# Nanobody Substitutions at the Surface of YuzB

The target is UPF0349 protein YuzB from Bacillales.

Target sequence: MNPMIEFCVSNLAHGSQEARAILEKDPNLDVLEYGCLSYCGTCMESLFALVNGEVVMGETPAELVENIYTFIEENPMF

Starting nanobody, with both chains numbered sequentially from their first residue: QVQLVESGGGVVQAGGSLRLSCAASGSSFTIYVDAWYRQAPGNVRRLVAAIGSRYGKTNYEDSVRGRFTISRDNAENTVSLQMNSLKPEDTAIYYCNVVALDEDTGELDDSWGQGTQVTVSS

Here is the predicted structure of the unmutated complex.
Amino acid sequence: MNPMIEFCVSNLAHGSQEARAILEKDPNLDVLEYGCLSYCGTCMESLFALVNGEVVMGETPAELVENIYTFIEENPMF
Amino acid sequence: QVQLVESGGGVVQAGGSLRLSCAASGSSFTIYVDAWYRQAPGNVRRLVAAIGSRYGKTNYEDSVRGRFTISRDNAENTVSLQMNSLKPEDTAIYYCNVVALDEDTGELDDSWGQGTQVTVSS
């Protein structure tokens, strides 16, 4: 089962593009992007992605990637 | 910078086995994904197997499923590919690949080994 990682187009422009580019190289992840008008209900100063529908945030692209992998490890889909 | 050294390649008869190893070294890095790719003469490099370093999920190309096993030793930063029931069509240069954070530069990138030849004779 491949985790689904969803990026918002607005957040990619904000700085999450580097996280997406690296995660796309992982063949075990399904990485997608969507348009976003008011997708996150919290702080938009953070980078974020949805991991199987749950919001994961980071202050930098590297932190976001680390938090995404940590979330997957703590929330296996099997 | 992550430096990758593959070992374990060689010449083997069809039906035989080989175990490839890839040791990661260097200063200040965090690995997220380890993978093996292979490139047969005249072809593009293609994924053989991948393993997530954090959660251990594996993925295999259909043609090697059941014959090859990827594994990782987190303590030694080493990934291995056990190749059983080898066929002549498995002949290729095998490359180790990691997706990692380079903590010296703060950039996310991937790194590749120099490749190790596997030749399966009929």

Every structure and every binding outcome described here was computed by a model; none was measured in a laboratory.

## Trial 1: arginine in place of Lys57

The first mutant carried arginine in place of Lys57, in CDR2. The substitution was predicted to leave binding about the same as in the parent, the best design so far, so lysine stayed. In the parent, Lys57 lay against the target's Asn28 and its backbone hydrogen-bonded to that residue. Arg57 kept both contacts, and its side chain added a hydrogen bond to the backbone of the target's Met1. Both residues are long and positively charged, which probably explains why so little changed.

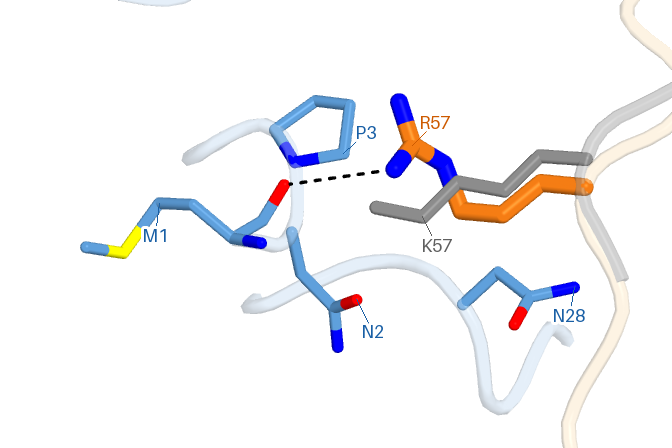
Arginine in place of Lys57, with the old side chain in gray, the new one in orange and the target's Met1, Asn2, Pro3 and Asn28 in blue. Dashes in these pictures mark polar contacts in a single prediction; only those that persist from model to model count as bonds in the text.

## Trial 2: arginine in place of Val99

Next came arginine in place of Val99, in CDR3. This mutant was predicted to weaken binding, and valine was kept. Val99 had rested against the target's Ile22, a greasy contact between two nonpolar side chains. The model could not place Arg99 reliably, so its new contacts are unknown. A likely reason for the loss is that a charged side chain suits Ile22 poorly, with the target's positive Lys25 also nearby.

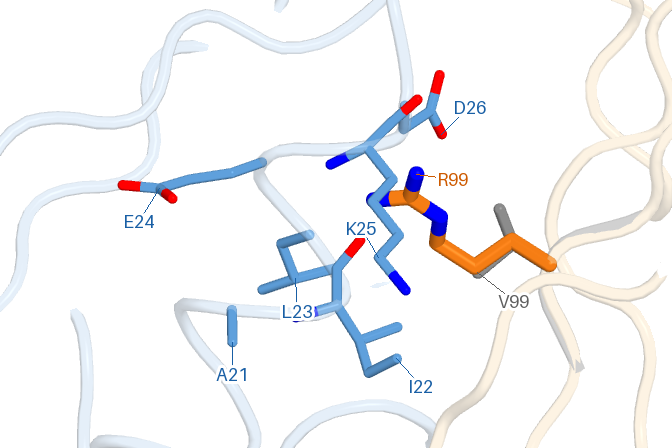
Arginine in place of Val99, with the mutant laid onto the parent's pose and the target's Ala21 to Asp26 drawn.

## Trial 3: arginine in place of Asp110

Asp110, near the end of CDR3, was replaced by arginine. Binding was predicted to weaken, and the parent was unchanged. Asp110 had packed against the target's Lys25 and formed a salt bridge with it, negative against positive. No dependable position emerged for Arg110, but a positive charge cannot form that salt bridge and would be expected to repel Lys25.

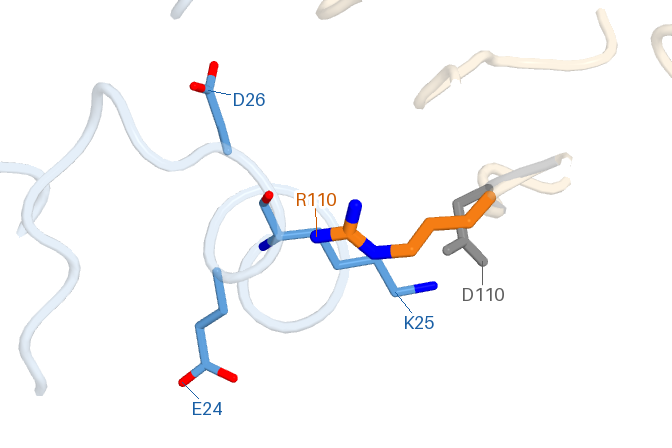
Arginine in place of Asp110, with the mutant laid onto the parent's pose and the target's Glu24, Lys25 and Asp26 drawn.

## Trial 4: serine in place of Asp110

The same position then received serine, a small, neutral residue. This substitution, too, was predicted to weaken binding, and Asp110 remained. The starting contacts were again the packing and salt bridge with the target's Lys25. Although the mutant's pose was too uncertain to read, serine has no charge to offer Lys25. Repulsion is therefore not needed to account for a loss here; giving up the attraction may be enough.

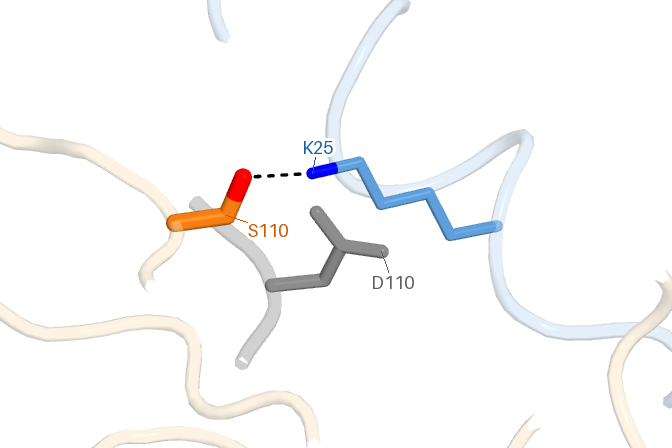
Serine in place of Asp110, with the target's Lys25 drawn.

## Trial 5: arginine in place of Tyr55 and asparagine in place of Lys57

Two CDR2 substitutions were made together: arginine in place of Tyr55 and asparagine in place of Lys57. The double mutant was predicted to weaken binding, and neither change was carried forward. Tyr55 had hydrogen-bonded to the target's Asp26 and packed on its Tyr69 and Ile72, while Lys57 had touched Asn28 and hydrogen-bonded to it through its backbone. Neither new residue could be placed with confidence. Losing the aromatic ring at position 55 may have mattered, but the trial cannot separate the two changes.

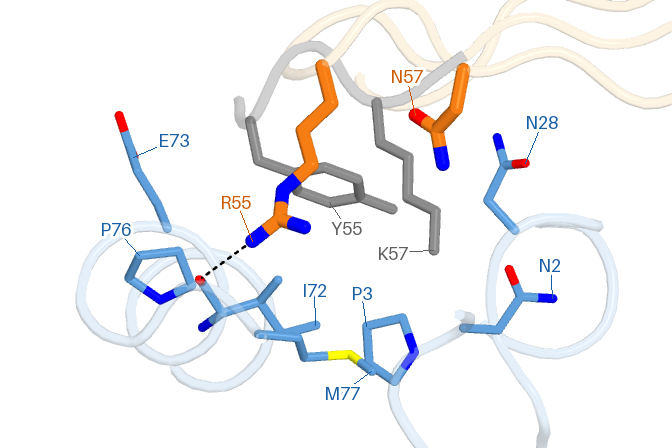
Arginine in place of Tyr55 and asparagine in place of Lys57, with the target's Asn2, Pro3, Asn28, Ile72, Glu73, Pro76 and Met77 drawn.

## Trial 6: valine in place of Ser53 and leucine in place of Arg54

Another CDR2 pair followed: valine in place of Ser53 and leucine in place of Arg54. This mutant was predicted to strengthen binding, and it became the new parent with both substitutions. Ser53 had no steady target contact, and Val53 made only a marginal one with Asn28. Arg54 had formed a salt bridge with the target's Glu66 and packed on Glu73; Leu54 instead packed on Asn28 and Ile72.

The nanobody also shifted on the target. Gly52 and Tyr55 gained backbone hydrogen bonds to Asn28, and Tyr55 moved onto Pro3, leaving Tyr69 and Ile72. Tyr32 lost its hydrogen bond to Glu66. Greasy contact with Ile72 may have helped offset the lost salt bridge, but the shift and the pairing leave the credit unassigned.

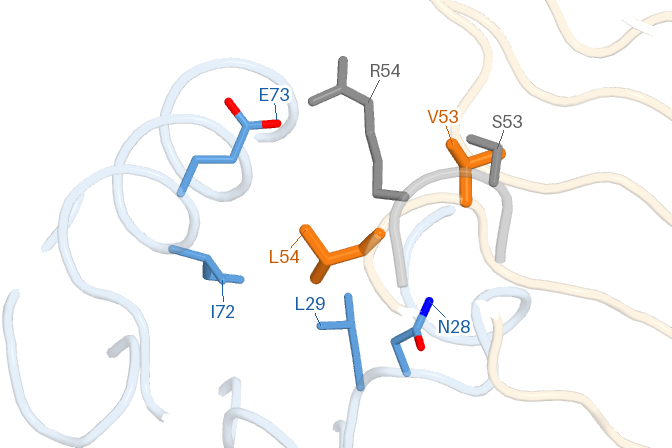
Leucine in place of Arg54 and valine in place of Ser53, with the old binder laid onto the new pose and the target's Asn28, Leu29, Ile72 and Glu73 drawn.

## Trial 7: proline in place of Tyr32 and valine in place of Leu108

On the new parent, proline replaced Tyr32 in CDR1 and valine replaced Leu108 in CDR3. Binding was predicted to weaken greatly, so both original residues stayed. Tyr32 had packed on the target's Val65 and Tyr69, and Leu108 on Ile22, Ala62 and Val65. The mutant's contacts could not be resolved. Proline lacks the aromatic ring and valine is smaller than leucine, so reduced packing is a plausible cause, though the two effects remain tangled.

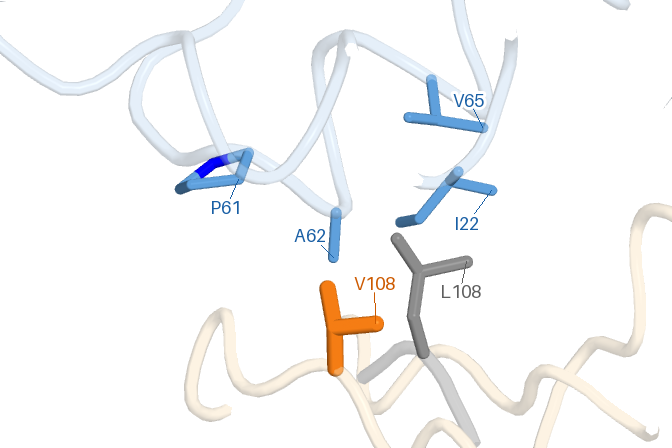
Valine in place of Leu108, with the target's Ile22, Pro61, Ala62 and Val65 drawn.

## Trial 8: arginine in place of Asn97 and leucine in place of Gly106

This CDR3 double mutant had arginine in place of Asn97 and leucine in place of Gly106. It was predicted to weaken binding greatly, and the parent stood. Asn97 had hydrogen-bonded to the target's Lys25, whereas Gly106 had only grazed Ala62. Neither replacement had a reliable modelled position. Arginine would bring a positive charge toward Lys25, which may explain part of the drop; the share due to Leu106 is unknown.

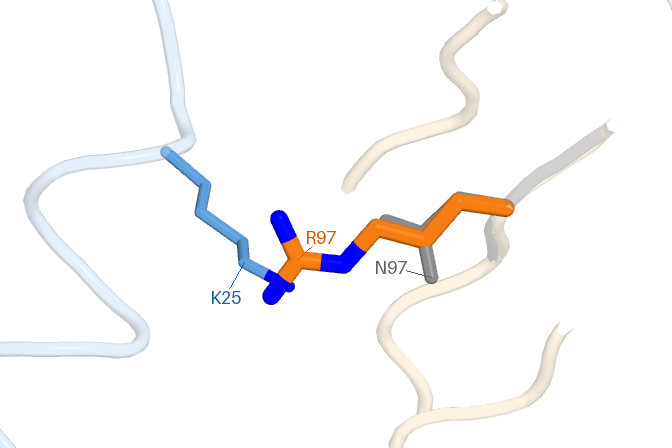
Arginine in place of Asn97, with the mutant laid onto the parent's pose and the target's Lys25 drawn.

## Trial 9: tryptophan in place of Asp110

Asp110 was revisited, this time with tryptophan. The mutant was predicted to bind far more weakly, and aspartate was retained. In this parent, Asp110 still held its salt bridge with the target's Lys25. Trp110 could not be placed confidently, but it is large and uncharged, so it could not replace that ionic contact. The result agreed in direction with those for arginine and serine.

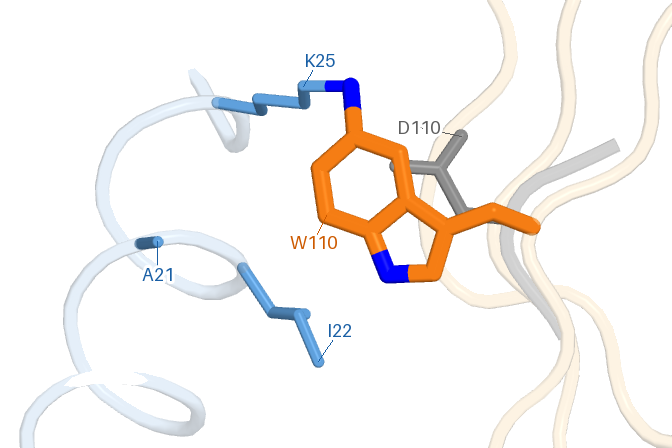
Tryptophan in place of Asp110, with the target's Ala21, Ile22 and Lys25 drawn.

## Trial 10: isoleucine in place of Tyr55 and alanine in place of Leu108

Here isoleucine replaced Tyr55 and alanine replaced Leu108. The pair was predicted to weaken binding greatly and was not kept. Tyr55 had packed on the target's Pro3, Asn28 and Phe78, with a backbone hydrogen bond to Asn28. Leu108 had packed on Ile22, Ala62 and Val65. With no clear pose for the mutant, the best inference is lost contact area: isoleucine has no aromatic ring, and alanine is much smaller than leucine. Which loss weighed more cannot be told.

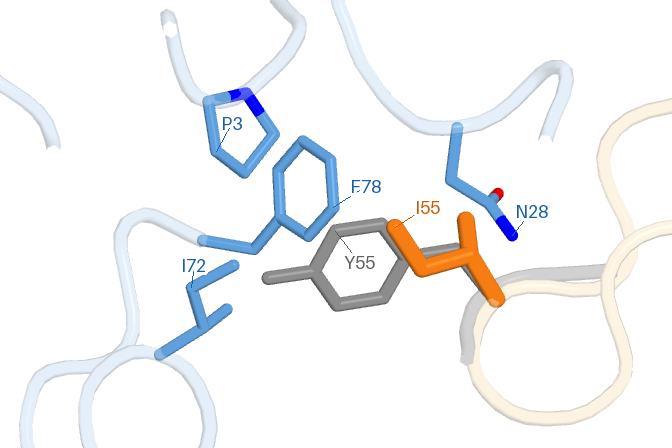
Isoleucine in place of Tyr55, with the mutant laid onto the parent's pose and the target's Pro3, Asn28, Ile72 and Phe78 drawn.

## Trial 11: tryptophan in place of Tyr32 and arginine in place of Glu107

Tryptophan replaced Tyr32 while arginine replaced Glu107 in CDR3. This mutant was predicted to weaken binding, leaving the parent as it was. Trp32 kept the packing on the target's Val65 and Tyr69 and added Glu66. Position 107 merely grazed Ala62 before and after. Elsewhere, Leu108 lost its contact with Ile22, which may have contributed, but the local contacts do not fully explain the decline.

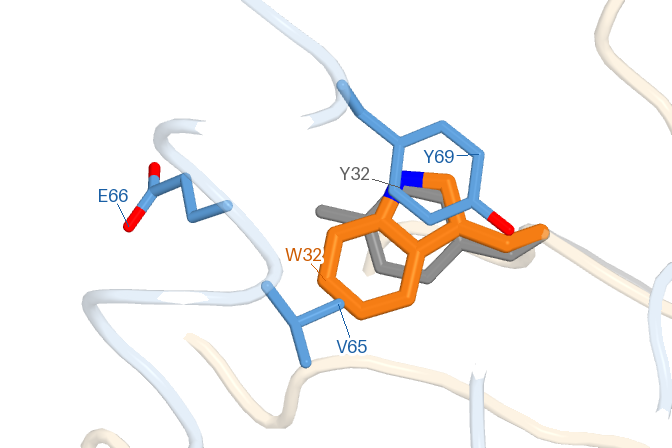
Tryptophan in place of Tyr32, with the target's Val65, Glu66 and Tyr69 drawn.

## Trial 12: tyrosine in place of Leu108

Leu108 was next changed alone, to tyrosine. Binding was predicted to weaken greatly, and leucine stayed. Leu108 had packed on the target's Ile22, Ala62 and Val65, a nonpolar patch. The model gave no trustworthy position for Tyr108. Its larger, more polar side chain may simply fit that patch less well.

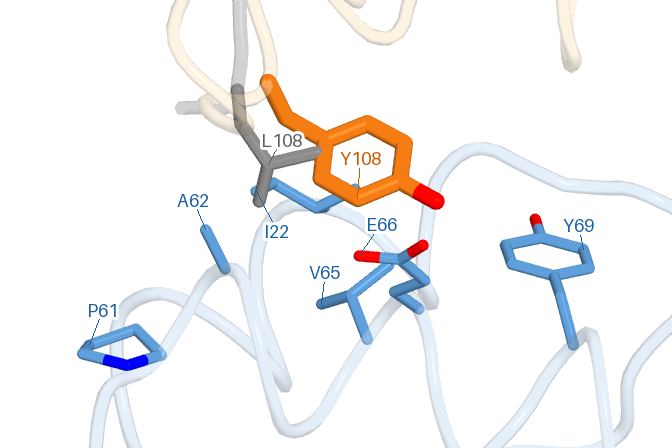
Tyrosine in place of Leu108, with the target's Ile22, Pro61, Ala62, Val65, Glu66 and Tyr69 drawn.

## Trial 13: glutamate in place of Val99

Position 99 was tested again, now with glutamate in place of valine. This single substitution was predicted to strengthen binding, and the mutant became the parent. Val99 had packed on the target's Ile22; Glu99 kept that contact, packed on Lys25 and formed a salt bridge with it. Leu54 also gained Tyr69, and Leu108 gained Glu18 and Pro61, while Tyr55 lost Phe78. The opposite charges of Glu99 and Lys25 offer a likely reason, consistent with the poorer result for arginine here in the starting design.

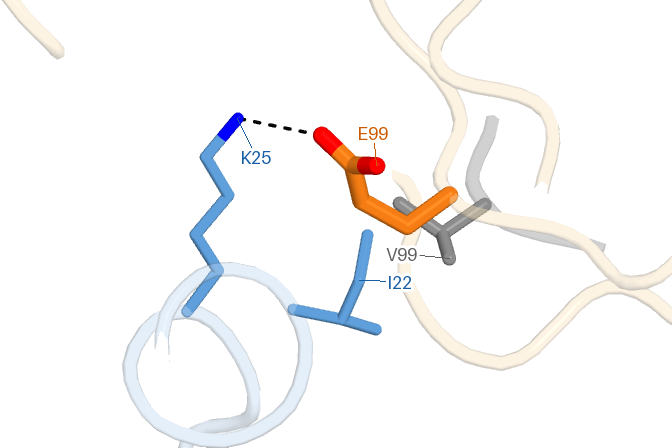
Glutamate in place of Val99, with the target's Ile22 and Lys25 drawn.

## Trial 14: threonine in place of Asp109

Threonine replaced Asp109, the neighbor of Asp110 in CDR3. Predicted binding was essentially unchanged, and aspartate was kept. Neither residue made a steady contact with the target, which fits the neutral result. The contrast with Asp110 shows how differently adjacent positions can behave.

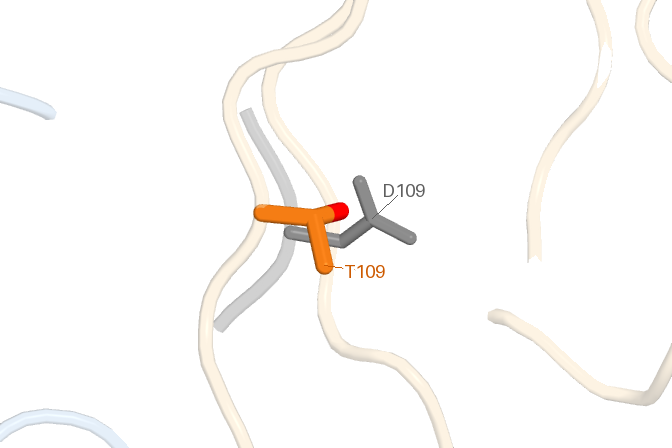
Threonine in place of Asp109, with no target residue close enough to be drawn.

## Trial 15: arginine in place of Tyr32 and phenylalanine in place of Tyr55

Arginine replaced Tyr32 and phenylalanine replaced Tyr55. Together they were predicted to weaken binding, and both tyrosines remained. Arg32 kept packing on the target's Tyr69 and gained a salt bridge with Glu73, but lost Val65. Phe55 kept Pro3, Asn28 and the backbone hydrogen bond, and added Ile72. The binder's Glu103 also no longer sat close to the like-charged Glu66. Most of these changes look favorable, so the contacts do not explain the outcome.

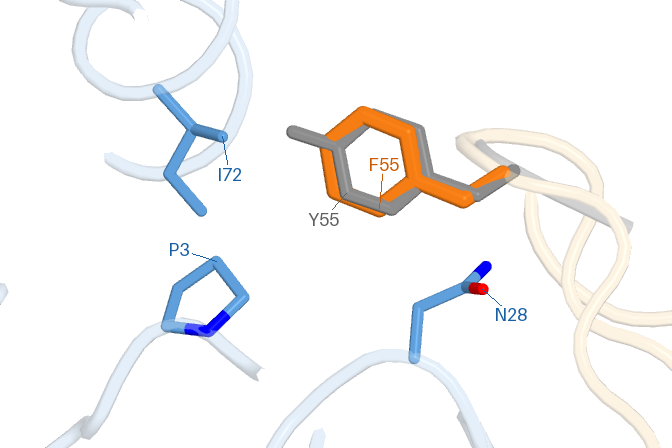
Phenylalanine in place of Tyr55, with the target's Pro3, Asn28 and Ile72 drawn.

## Trial 16: alanine in place of Tyr32 and glycine in place of Ala50

Alanine replaced Tyr32, and glycine replaced Ala50 in CDR2. The mutant was predicted to weaken binding greatly; neither substitution was adopted. Tyr32 had packed on the target's Val65 and Tyr69, and Ala50 on Pro27. No dependable pose was available for the replacements. Both are smaller, so lost packing is a reasonable inference, without a way to divide the blame.

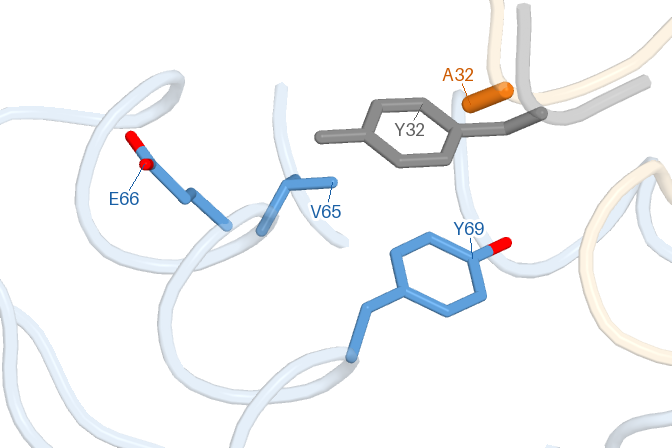
Alanine in place of Tyr32, with the target's Val65, Glu66 and Tyr69 drawn.

## Trial 17: leucine in place of Gly52 and phenylalanine in place of Thr58

In CDR2, leucine replaced Gly52 and phenylalanine replaced Thr58. Binding was predicted to weaken greatly, and the parent was retained. Gly52 had hydrogen-bonded through its backbone to the target's Asn28, while Thr58 had only skimmed Pro27. The new contacts could not be determined. Two much bulkier side chains may have crowded this close-fitting stretch, but their effects were not separated.

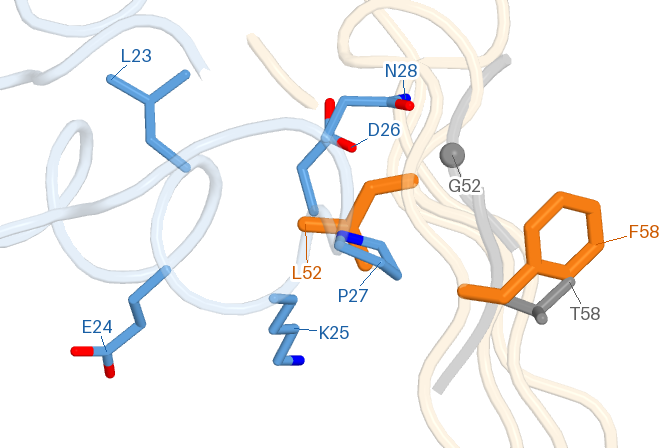
Leucine in place of Gly52 and phenylalanine in place of Thr58, with the mutant laid onto the parent's pose and the target's Leu23 to Asn28 drawn.

## Trial 18: leucine in place of Asp34 and tryptophan in place of Tyr55

Leucine replaced Asp34 in CDR1, and tryptophan replaced Tyr55. This mutant was predicted to strengthen binding, and both substitutions were carried forward. Position 34 had no steady target contact with either residue. Trp55 kept Tyr55's packing on the target's Pro3 and Asn28 and its backbone hydrogen bond to Asn28, and added Ile72. Tryptophan's broad aromatic surface may have helped, but Phe55 had gained the same contact in a weaker double mutant, and Leu34 could have contributed indirectly.

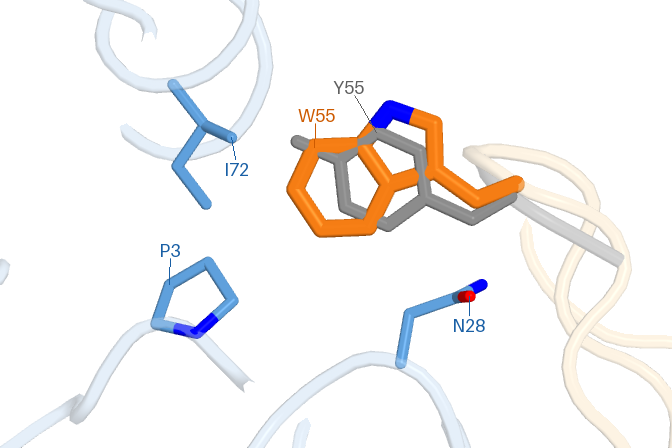
Tryptophan in place of Tyr55, with the target's Pro3, Asn28 and Ile72 drawn.

## The final design

The last mutant was the best overall, with predicted binding far stronger than the starting design's. It carried Leu34, Val53, Leu54, Trp55 and Glu99. Confidence in its modelled interface was only moderate.

Final nanobody sequence: QVQLVESGGGVVQAGGSLRLSCAASGSSFTIYVLAWYRQAPGNVRRLVAAIGVLWGKTNYEDSVRGRFTISRDNAENTVSLQMNSLKPEDTAIYYCNVEALDEDTGELDDSWGQGTQVTVSS

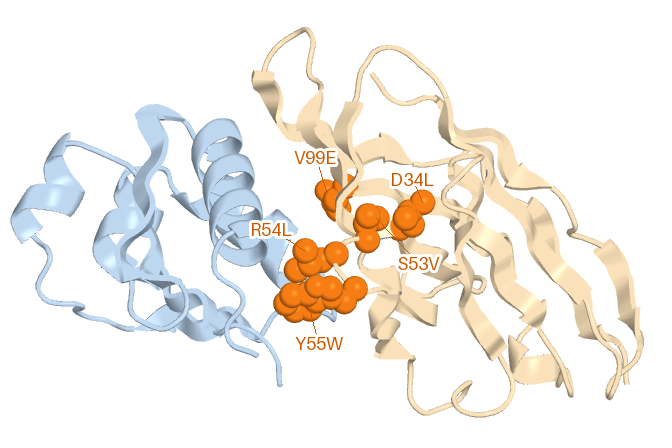
The whole final complex, with the target in pale blue, the binder in pale orange and the side chains that differ from the start as orange spheres.

## What this target wants from a binder

The clearest lesson concerned the target's Lys25: the predictions favored negative charge facing it. Asp110 outperformed arginine, serine and tryptophan, each tested alone, and Glu99 improved on valine where arginine had done worse. Positive charge at these two positions is best avoided.

The nonpolar patch around Ile22, Pro61, Ala62 and Val65 favored leucine at position 108. Tyrosine alone was much worse there; valine and alanine also appeared in much weaker mutants, but only alongside other changes.

At position 32, tyrosine is the safest choice, packing on Val65 and Tyr69. Proline, tryptophan, arginine and alanine all accompanied losses, though always in pairs.

Near Pro3, Asn28 and Ile72, the predictions favored a CDR2 surface with Leu54 and Trp55, but each arrived with a partner, so their individual value is unproven. Gly52 and Ala50 are best left small, with the same caution. Lys57 tolerated arginine, and Asp109 tolerated threonine, making these positions more forgiving.